# Recognition of a Dietzia nuclear transport factor 2 family protein by a nanobody

The target is a Dietzia protein of the nuclear transport factor 2 family, or possibly one domain of it.

Target sequence: MTEGSMSVTGLEHCGNSPRMAITAQILLAWAQGDDSTLASWLADDVSHTLVGSSSDTPCHGTAATLRSFRAPGPMTRLVVHGLLSHGKEAACDGTATLEDGTVVDFAHHATFTSAGKKAKVREIRTYQYRRT

Starting nanobody (VHH): DVQLVESGGGVVQPGGSLRLSCVASGYSSSRSDTGWYRQAPGKEREKVAHIFLGGYPNYADSAKGRFTISRDESKNTVYLQMNSLRPEDTAAYYCRAFDYKRSEFYWGQGTLVTVSS

The predicted pose of the binder on its target:
Amino acid sequence: MTEGSMSVTGLEHCGNSPRMAITAQILLAWAQGDDSTLASWLADDVSHTLVGSSSDTPCHGTAATLRSFRAPGPMTRLVVHGLLSHGKEAACDGTATLEDGTVVDFAHHATFTSAGKKAKVREIRTYQYRRT
Amino acid sequence: DVQLVESGGGVVQPGGSLRLSCVASGYSSSRSDTGWYRQAPGKEREKVAHIFLGGYPNYADSAKGRFTISRDESKNTVYLQMNSLRPEDTAAYYCRAFDYKRSEFYWGQGTLVTVSS
Repeated sequence: MTEGSMSVTGLEHCGNSPRMAITAQILLAWAQGDDSTLASWLADDVSHTLVGSSSDTPCHGTAATLRSFRAPGPMTRLVVHGLLSHGKEAACDGTATLEDGTVVDFAHHATFTSAGKKAKVREIRTYQYRRT
Repeated sequence: DVQLVESGGGVVQPGGSLRLSCVASGYSSSRSDTGWYRQAPGKEREKVAHIFLGGYPNYADSAKGRFTISRDESKNTVYLQMNSLRPEDTAAYYCRAFDYKRSEFYWGQGTLVTVSS
């Protein structure tokens, strides 16, 4: 175990559907930089967009997505405000507290390859906002 | 207190099978996600298989078609059935759980698997 301690709240109901449980695992892997878990859910042609960044070009492919779809820094606290899924789409939002005290609000919207339970992630769009 | 204890490792020949067990104590595995990870000498730890809360499995590409993860809630145990083993499967295998109620990850101490002729 190489990650520091991180508290998590707001995932207690994610067993309501397979897609919600999968989405919770993807979010936890994002928060912890767990590339092995993330890679297992990503389609070969996955893309990631960090919306509002100085570069608005999506990253394409598993390797590029793993480099861009990451927590903005080491976390001490992750609060999930909402997590929903429907069809081939899932979304979550929350607030992260980083080790340096920075607070970041985030939202992720994911589209899977299909509505099936074994579908992979094809696209992720991330919105992040550092609180001032 | 939560403990995870792995067992079932050993030495087998290529093509052989092993069944790993991860026994949880301290609360029910039905309130957690459980995964198997492995670390070969000189390599980073990597996911092998995961069983989510609700019983849905997910596999790394290296494990698909050869390994099966399952849960027996009555025994508070998660299994990894490993078939068609190859020398590159040689590693220490670790069980990891995320307990949603405590919002915390737990690791076992590991069990060794050696695949050699």

The site is largely helical, covering target residues from Cys14 to Trp41, with additions from the N-terminal segment and a loop bearing Lys117 and Lys120. Both chains are numbered sequentially, without an antibody numbering scheme.

All structures and outcomes here come from computation, with nothing measured in a laboratory. Each design is made from, and compared with, the best so far, called the parent sequence.

## p.Asn58Asp + p.Phe98Gly

What this pair does, in the prediction, is sharply reduce binding. The parent's Asn58, in CDR2, hydrogen-bonds to target Ser40 and rests against Trp41, while its Phe98, in CDR3, covers target Val8 and Leu28. Aspartate loses the amide donor and glycine the whole ring. The design has no reliable pose, and either loss could be responsible.

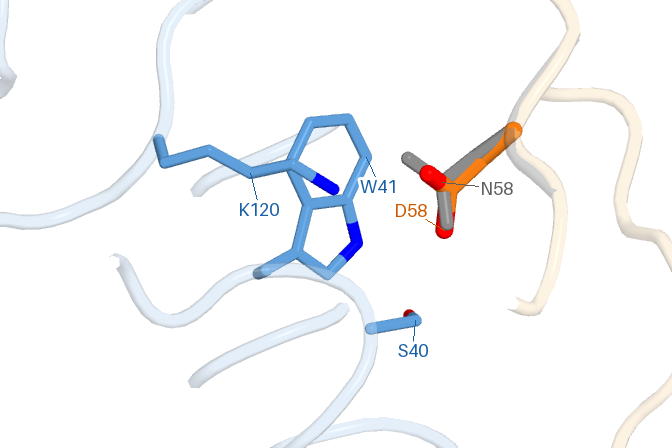
p.Asn58Asp overlaid on the parent's pose near target Ser40, Trp41 and Lys120, with the old side chain gray, the new one orange and target residues blue. Each close-up shows one of several predicted models, with close polar atoms joined by dashes; only those that persist from model to model count as bonds in the text.

## p.Tyr100Gln

Consider p.Tyr100Gln, in CDR3. Relative to the parent sequence, predicted affinity is lowered. The tyrosine only grazes target Leu11, Glu12, Ala24 and Gln25, and the glutamine design cannot be placed with confidence. Such faint contacts do not explain the decline.

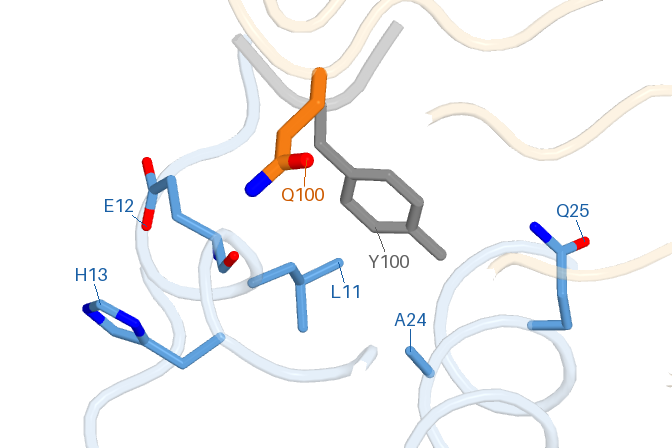
p.Tyr100Gln overlaid on the parent's pose near target Leu11, Glu12, Ala24 and Gln25.

## p.Phe52Ser

Against the parent sequence, p.Phe52Ser is predicted to leave the nanobody a far poorer binder. The CDR2 phenylalanine lies against target Ile22, Gln25 and Trp41. No dependable pose emerges with serine, which is probably too small and polar to cover this mostly hydrophobic patch.

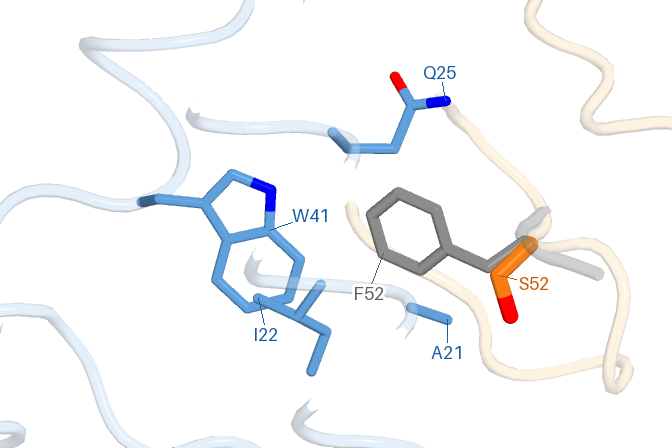
p.Phe52Ser overlaid on the parent's pose near target Ile22, Gln25 and Trp41.

## p.Tyr56His + p.Phe105Asp

These mutations greatly reduce computed binding. In the parent, CDR2 Tyr56 leans on target Pro18 and Lys117, and CDR3 Phe105 on target Leu28 and Gln32. Histidine offers a smaller ring, and aspartate would bring charge to a leucine surface. Either may hurt, but the pose is uncertain and their effects cannot be separated.

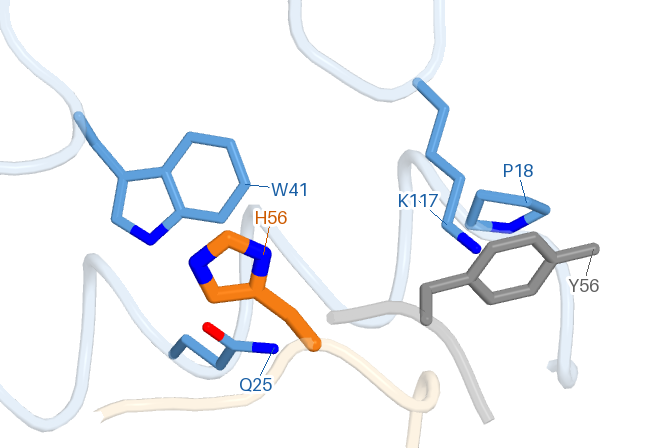
p.Tyr56His with target Pro18, Gln25, Trp41 and Lys117.

## p.Phe52Glu

With p.Phe52Glu, modelled affinity falls steeply. Glutamate is longer than serine, yet it too yields no trustworthy pose. Replacing the ring beside target Ile22 and Trp41 with a carboxylate would strip water from a charge, suggesting that this position needs nonpolar character.

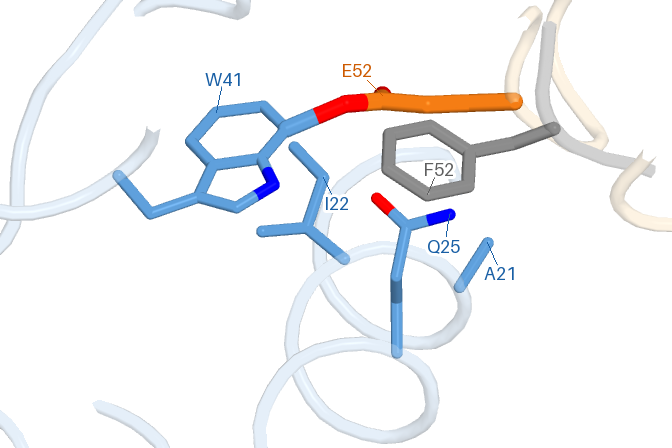
p.Phe52Glu with target Ile22, Gln25 and Trp41.

## p.Tyr100Val

p.Tyr100Val is predicted to make the nanobody a poorer binder. The parent's glancing contacts around target Leu11 and Ala24 again explain little, and the new pose is unresolved. As neither polar glutamine nor nonpolar valine substitutes, the ring's size or shape may matter.

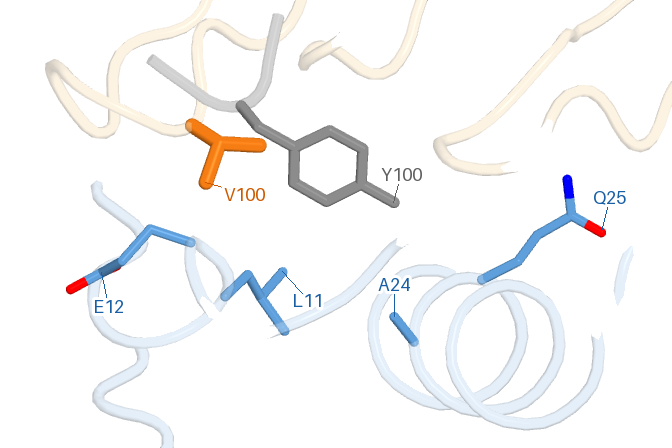
p.Tyr100Val with target Leu11, Glu12, Ala24 and Gln25.

## p.Phe52Ile

What p.Phe52Ile does is boost predicted binding. Isoleucine keeps the contact with target Ile22 and trades Gln25 and Trp41 for Pro18. Elsewhere, the nanobody's framework Tyr37 gains a hydrogen bond to target Asp34, and its Asn58 gains one to the target Ser40 backbone. A compact hydrophobic side chain may let the surfaces settle together while preserving the nonpolar cover that serine and glutamate lack. This design becomes the parent sequence.

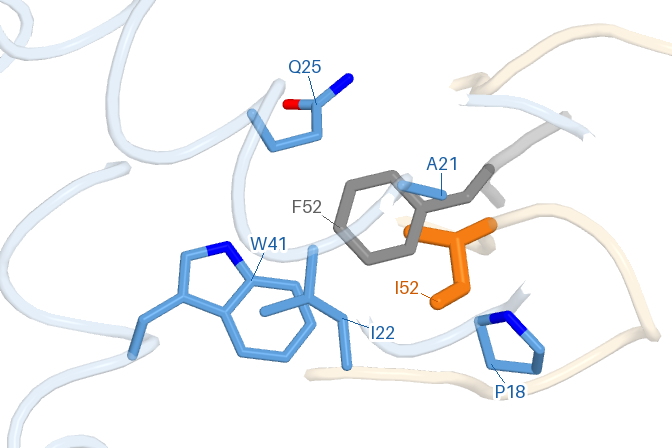
p.Phe52Ile with target Pro18, Ile22, Gln25 and Trp41.

## p.Tyr100Arg

Consider p.Tyr100Arg: expected affinity is lowered. In the new parent, Tyr100 sits against target Cys14, Gly15 and Ala21 and hydrogen-bonds to the Ala21 backbone. Arginine retains only the Ala21 interactions. The nanobody's Leu53 also shifts from target Gly15 to Asn16, and its Tyr56 loses a hydrogen bond to target Lys117. A flat ring seems to cover these small residues better than a flexible, charged chain.

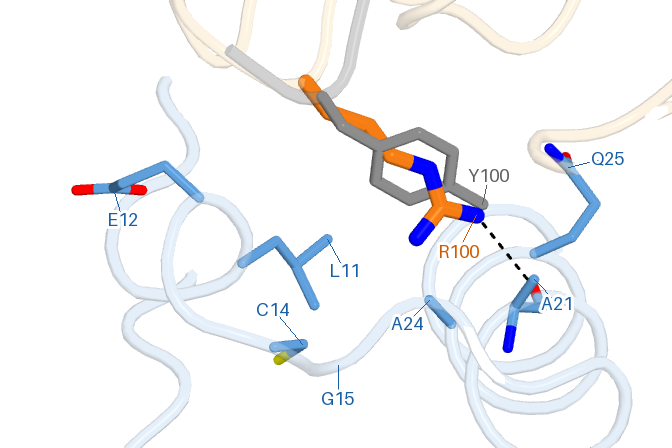
p.Tyr100Arg with target Cys14, Gly15, Ala21 and Ala24.

## p.Asp33Tyr + p.Asn58Arg

Against the parent sequence, this pair is predicted to give a much poorer binder. The nanobody's Asp33, in CDR1, hydrogen-bonds to target Gln25, and its Asn58 engages both backbone and side chain of target Ser40. Both replacements are bulky and could crowd these polar contacts, but no credible pose is available to show it.

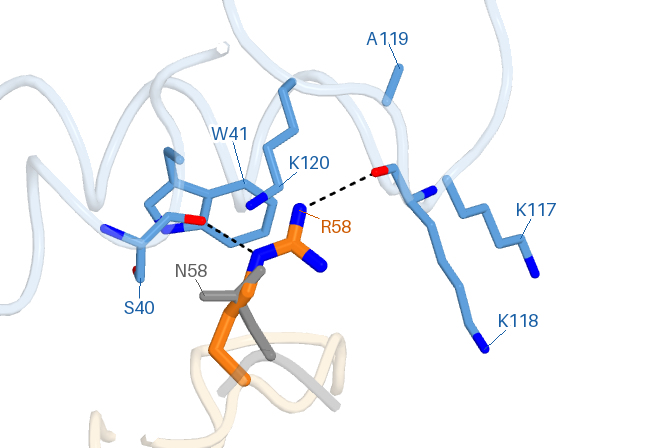
p.Asn58Arg with target Ser40, Trp41, Lys117 and Lys120.

## p.Leu53Tyr + p.Phe105Tyr

Together these tyrosines reduce modelled binding. In CDR2, Leu53 touches target Gly15, whereas Tyr53 hydrogen-bonds to its backbone and extends over Asn16 and Ser17. The nanobody's Tyr105 keeps the phenylalanine's contacts with target Leu28 and Gln32. The broader contact does not account for the decline, and neither mutation is tested alone.

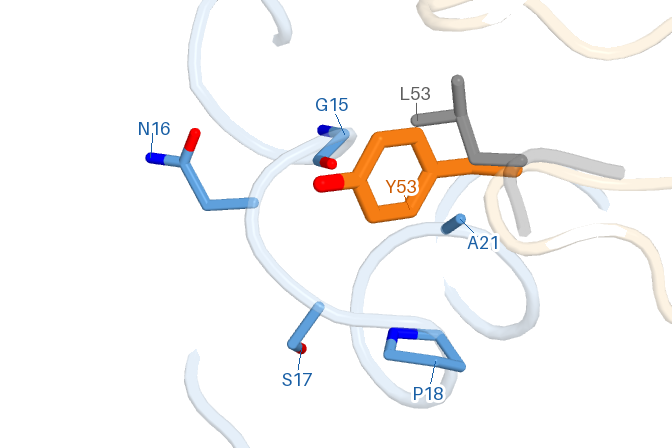
p.Leu53Tyr with target Gly15, Asn16 and Ser17.

## p.Asn58Arg + p.Arg96Phe

For this pair, computed affinity is far lower. The parent's Arg96, in CDR3, forms a salt bridge with target Asp34 and a hydrogen bond with Gln32, and phenylalanine can make neither. Arginine at nanobody position 58 may also disturb the bonds to target Ser40. The pose is unreliable, and the cost cannot be divided between the mutations.

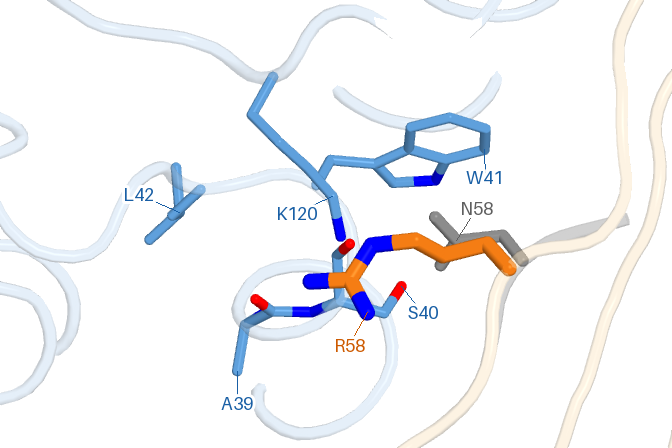
p.Asn58Arg overlaid on the parent's pose near target Ser40, Trp41 and Lys120.

## p.His50Trp

p.His50Trp is predicted to leave the nanobody a poorer binder. The CDR2 histidine merely brushes target Thr37, while tryptophan hydrogen-bonds to target Gln25 and presses on Ser40. The nanobody's Lys47 gains a hydrogen bond to target Thr37, but its Tyr37 loses one there, and its Asp33 lets go of target Gln25. The large indole appears to displace useful neighboring interactions.

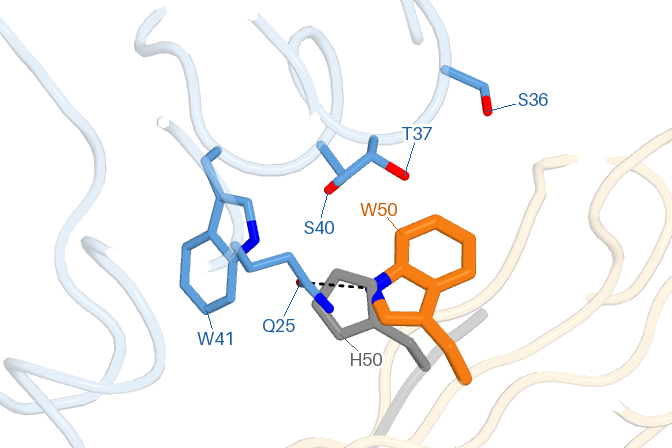
p.His50Trp with target Gln25, Thr37, Ser40 and Trp41.

## p.His50Phe

What p.His50Phe does, basically, is leave predicted binding as it was. The ring reaches target Gln25, and framework Arg45 gains a salt bridge with target Glu3. Phenylalanine seems to fit without tryptophan's disruption, but the additions bring no clear benefit and the parent sequence stays.

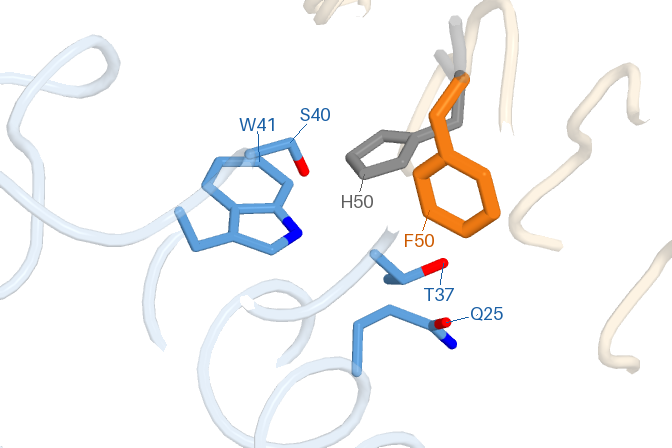
p.His50Phe with target Gln25, Thr37, Ser40 and Trp41.

## p.Asp33Ser + p.Tyr100Phe

Consider these two mutations together: predicted affinity is raised. The nanobody's Ser33 keeps the hydrogen bond to target Gln25 without a charge. Its Phe100 gives up the hydrogen bond to target Ala21, but still covers Cys14, Gly15 and Ala21 and adds Ala24. Nanobody Leu53 also reaches target Ala21, while Tyr56 loses its hydrogen bond to target Lys117. Burying less polar material may help, though neither mutation can be credited alone. Both enter the parent sequence.

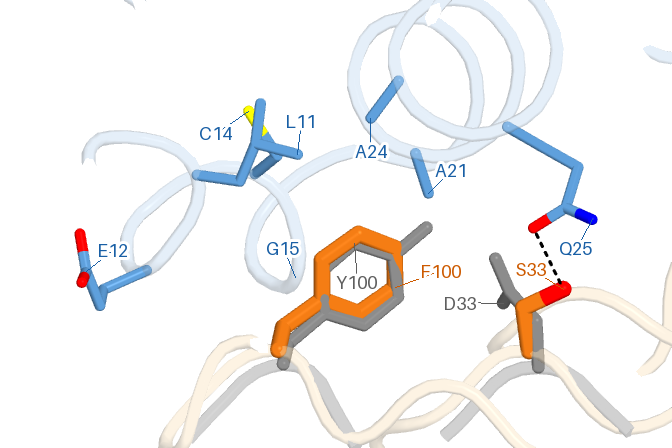
p.Asp33Ser + p.Tyr100Phe with target Cys14, Gly15, Ala21, Ala24 and Gln25.

## p.His50Asn

Against the parent sequence, p.His50Asn is predicted to make the nanobody a better binder. Histidine skims target Gln25 and Thr37, and asparagine just as lightly meets Gln25 and Trp41. Nanobody Tyr37 now rests on target Asp34, while Phe100 leaves target Ala24. Direct contacts explain little, but a smaller residue may give its neighbors room. The mutation is kept.

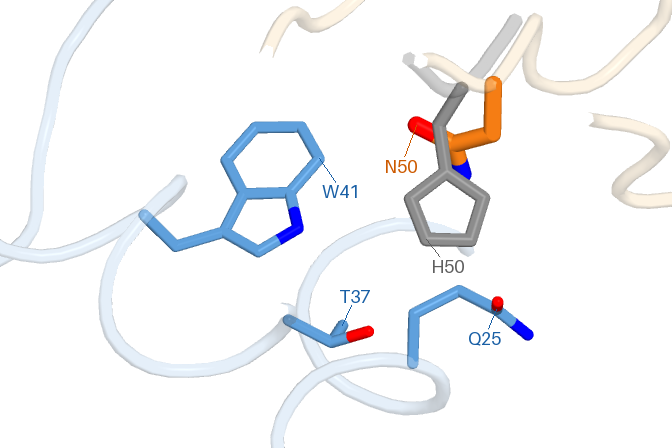
p.His50Asn with target Gln25, Thr37 and Trp41.

## The interface as a whole

The best design carries p.Asp33Ser + p.His50Asn + p.Phe52Ile + p.Tyr100Phe. It is predicted to bind far better than the starting nanobody, with a confidently modelled interface.

Its sequence: DVQLVESGGGVVQPGGSLRLSCVASGYSSSRSSTGWYRQAPGKEREKVANIILGGYPNYADSAKGRFTISRDESKNTVYLQMNSLRPEDTAAYYCRAFDFKRSEFYWGQGTLVTVSS

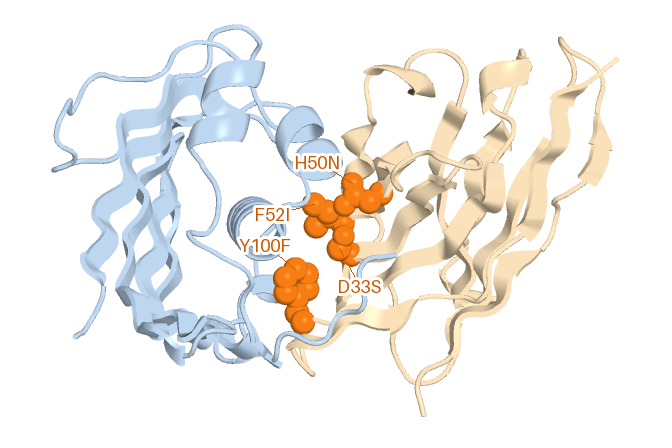
The whole final complex, with the target pale blue, the nanobody pale orange and side chains that differ from the start as orange spheres.

The predictions favor a compact hydrophobic residue at nanobody position 52, against target Ile22 and Trp41, and an aromatic ring at 100, over target Cys14, Gly15 and Ala21. They favor a small polar residue at 50, and serine at 33, facing target Gln25, does well alongside Phe100.

The best model also retains the nanobody's Leu53 and Tyr56 around target Pro18, and its Phe98 and Phe105 on target Leu28. Polar anchoring comes from nanobody Lys47 and Asn58 at target Ser40, and from Tyr37 and Arg96 at target Asp34. None of these is mutated alone, so their individual importance is inferred.

The predictions disfavor serine or glutamate at nanobody position 52, glutamine, valine or arginine at 100, and tryptophan at 50. Every pair that replaces Asn58 also fares much worse. On this surface, close fit appears to count for more than added contact.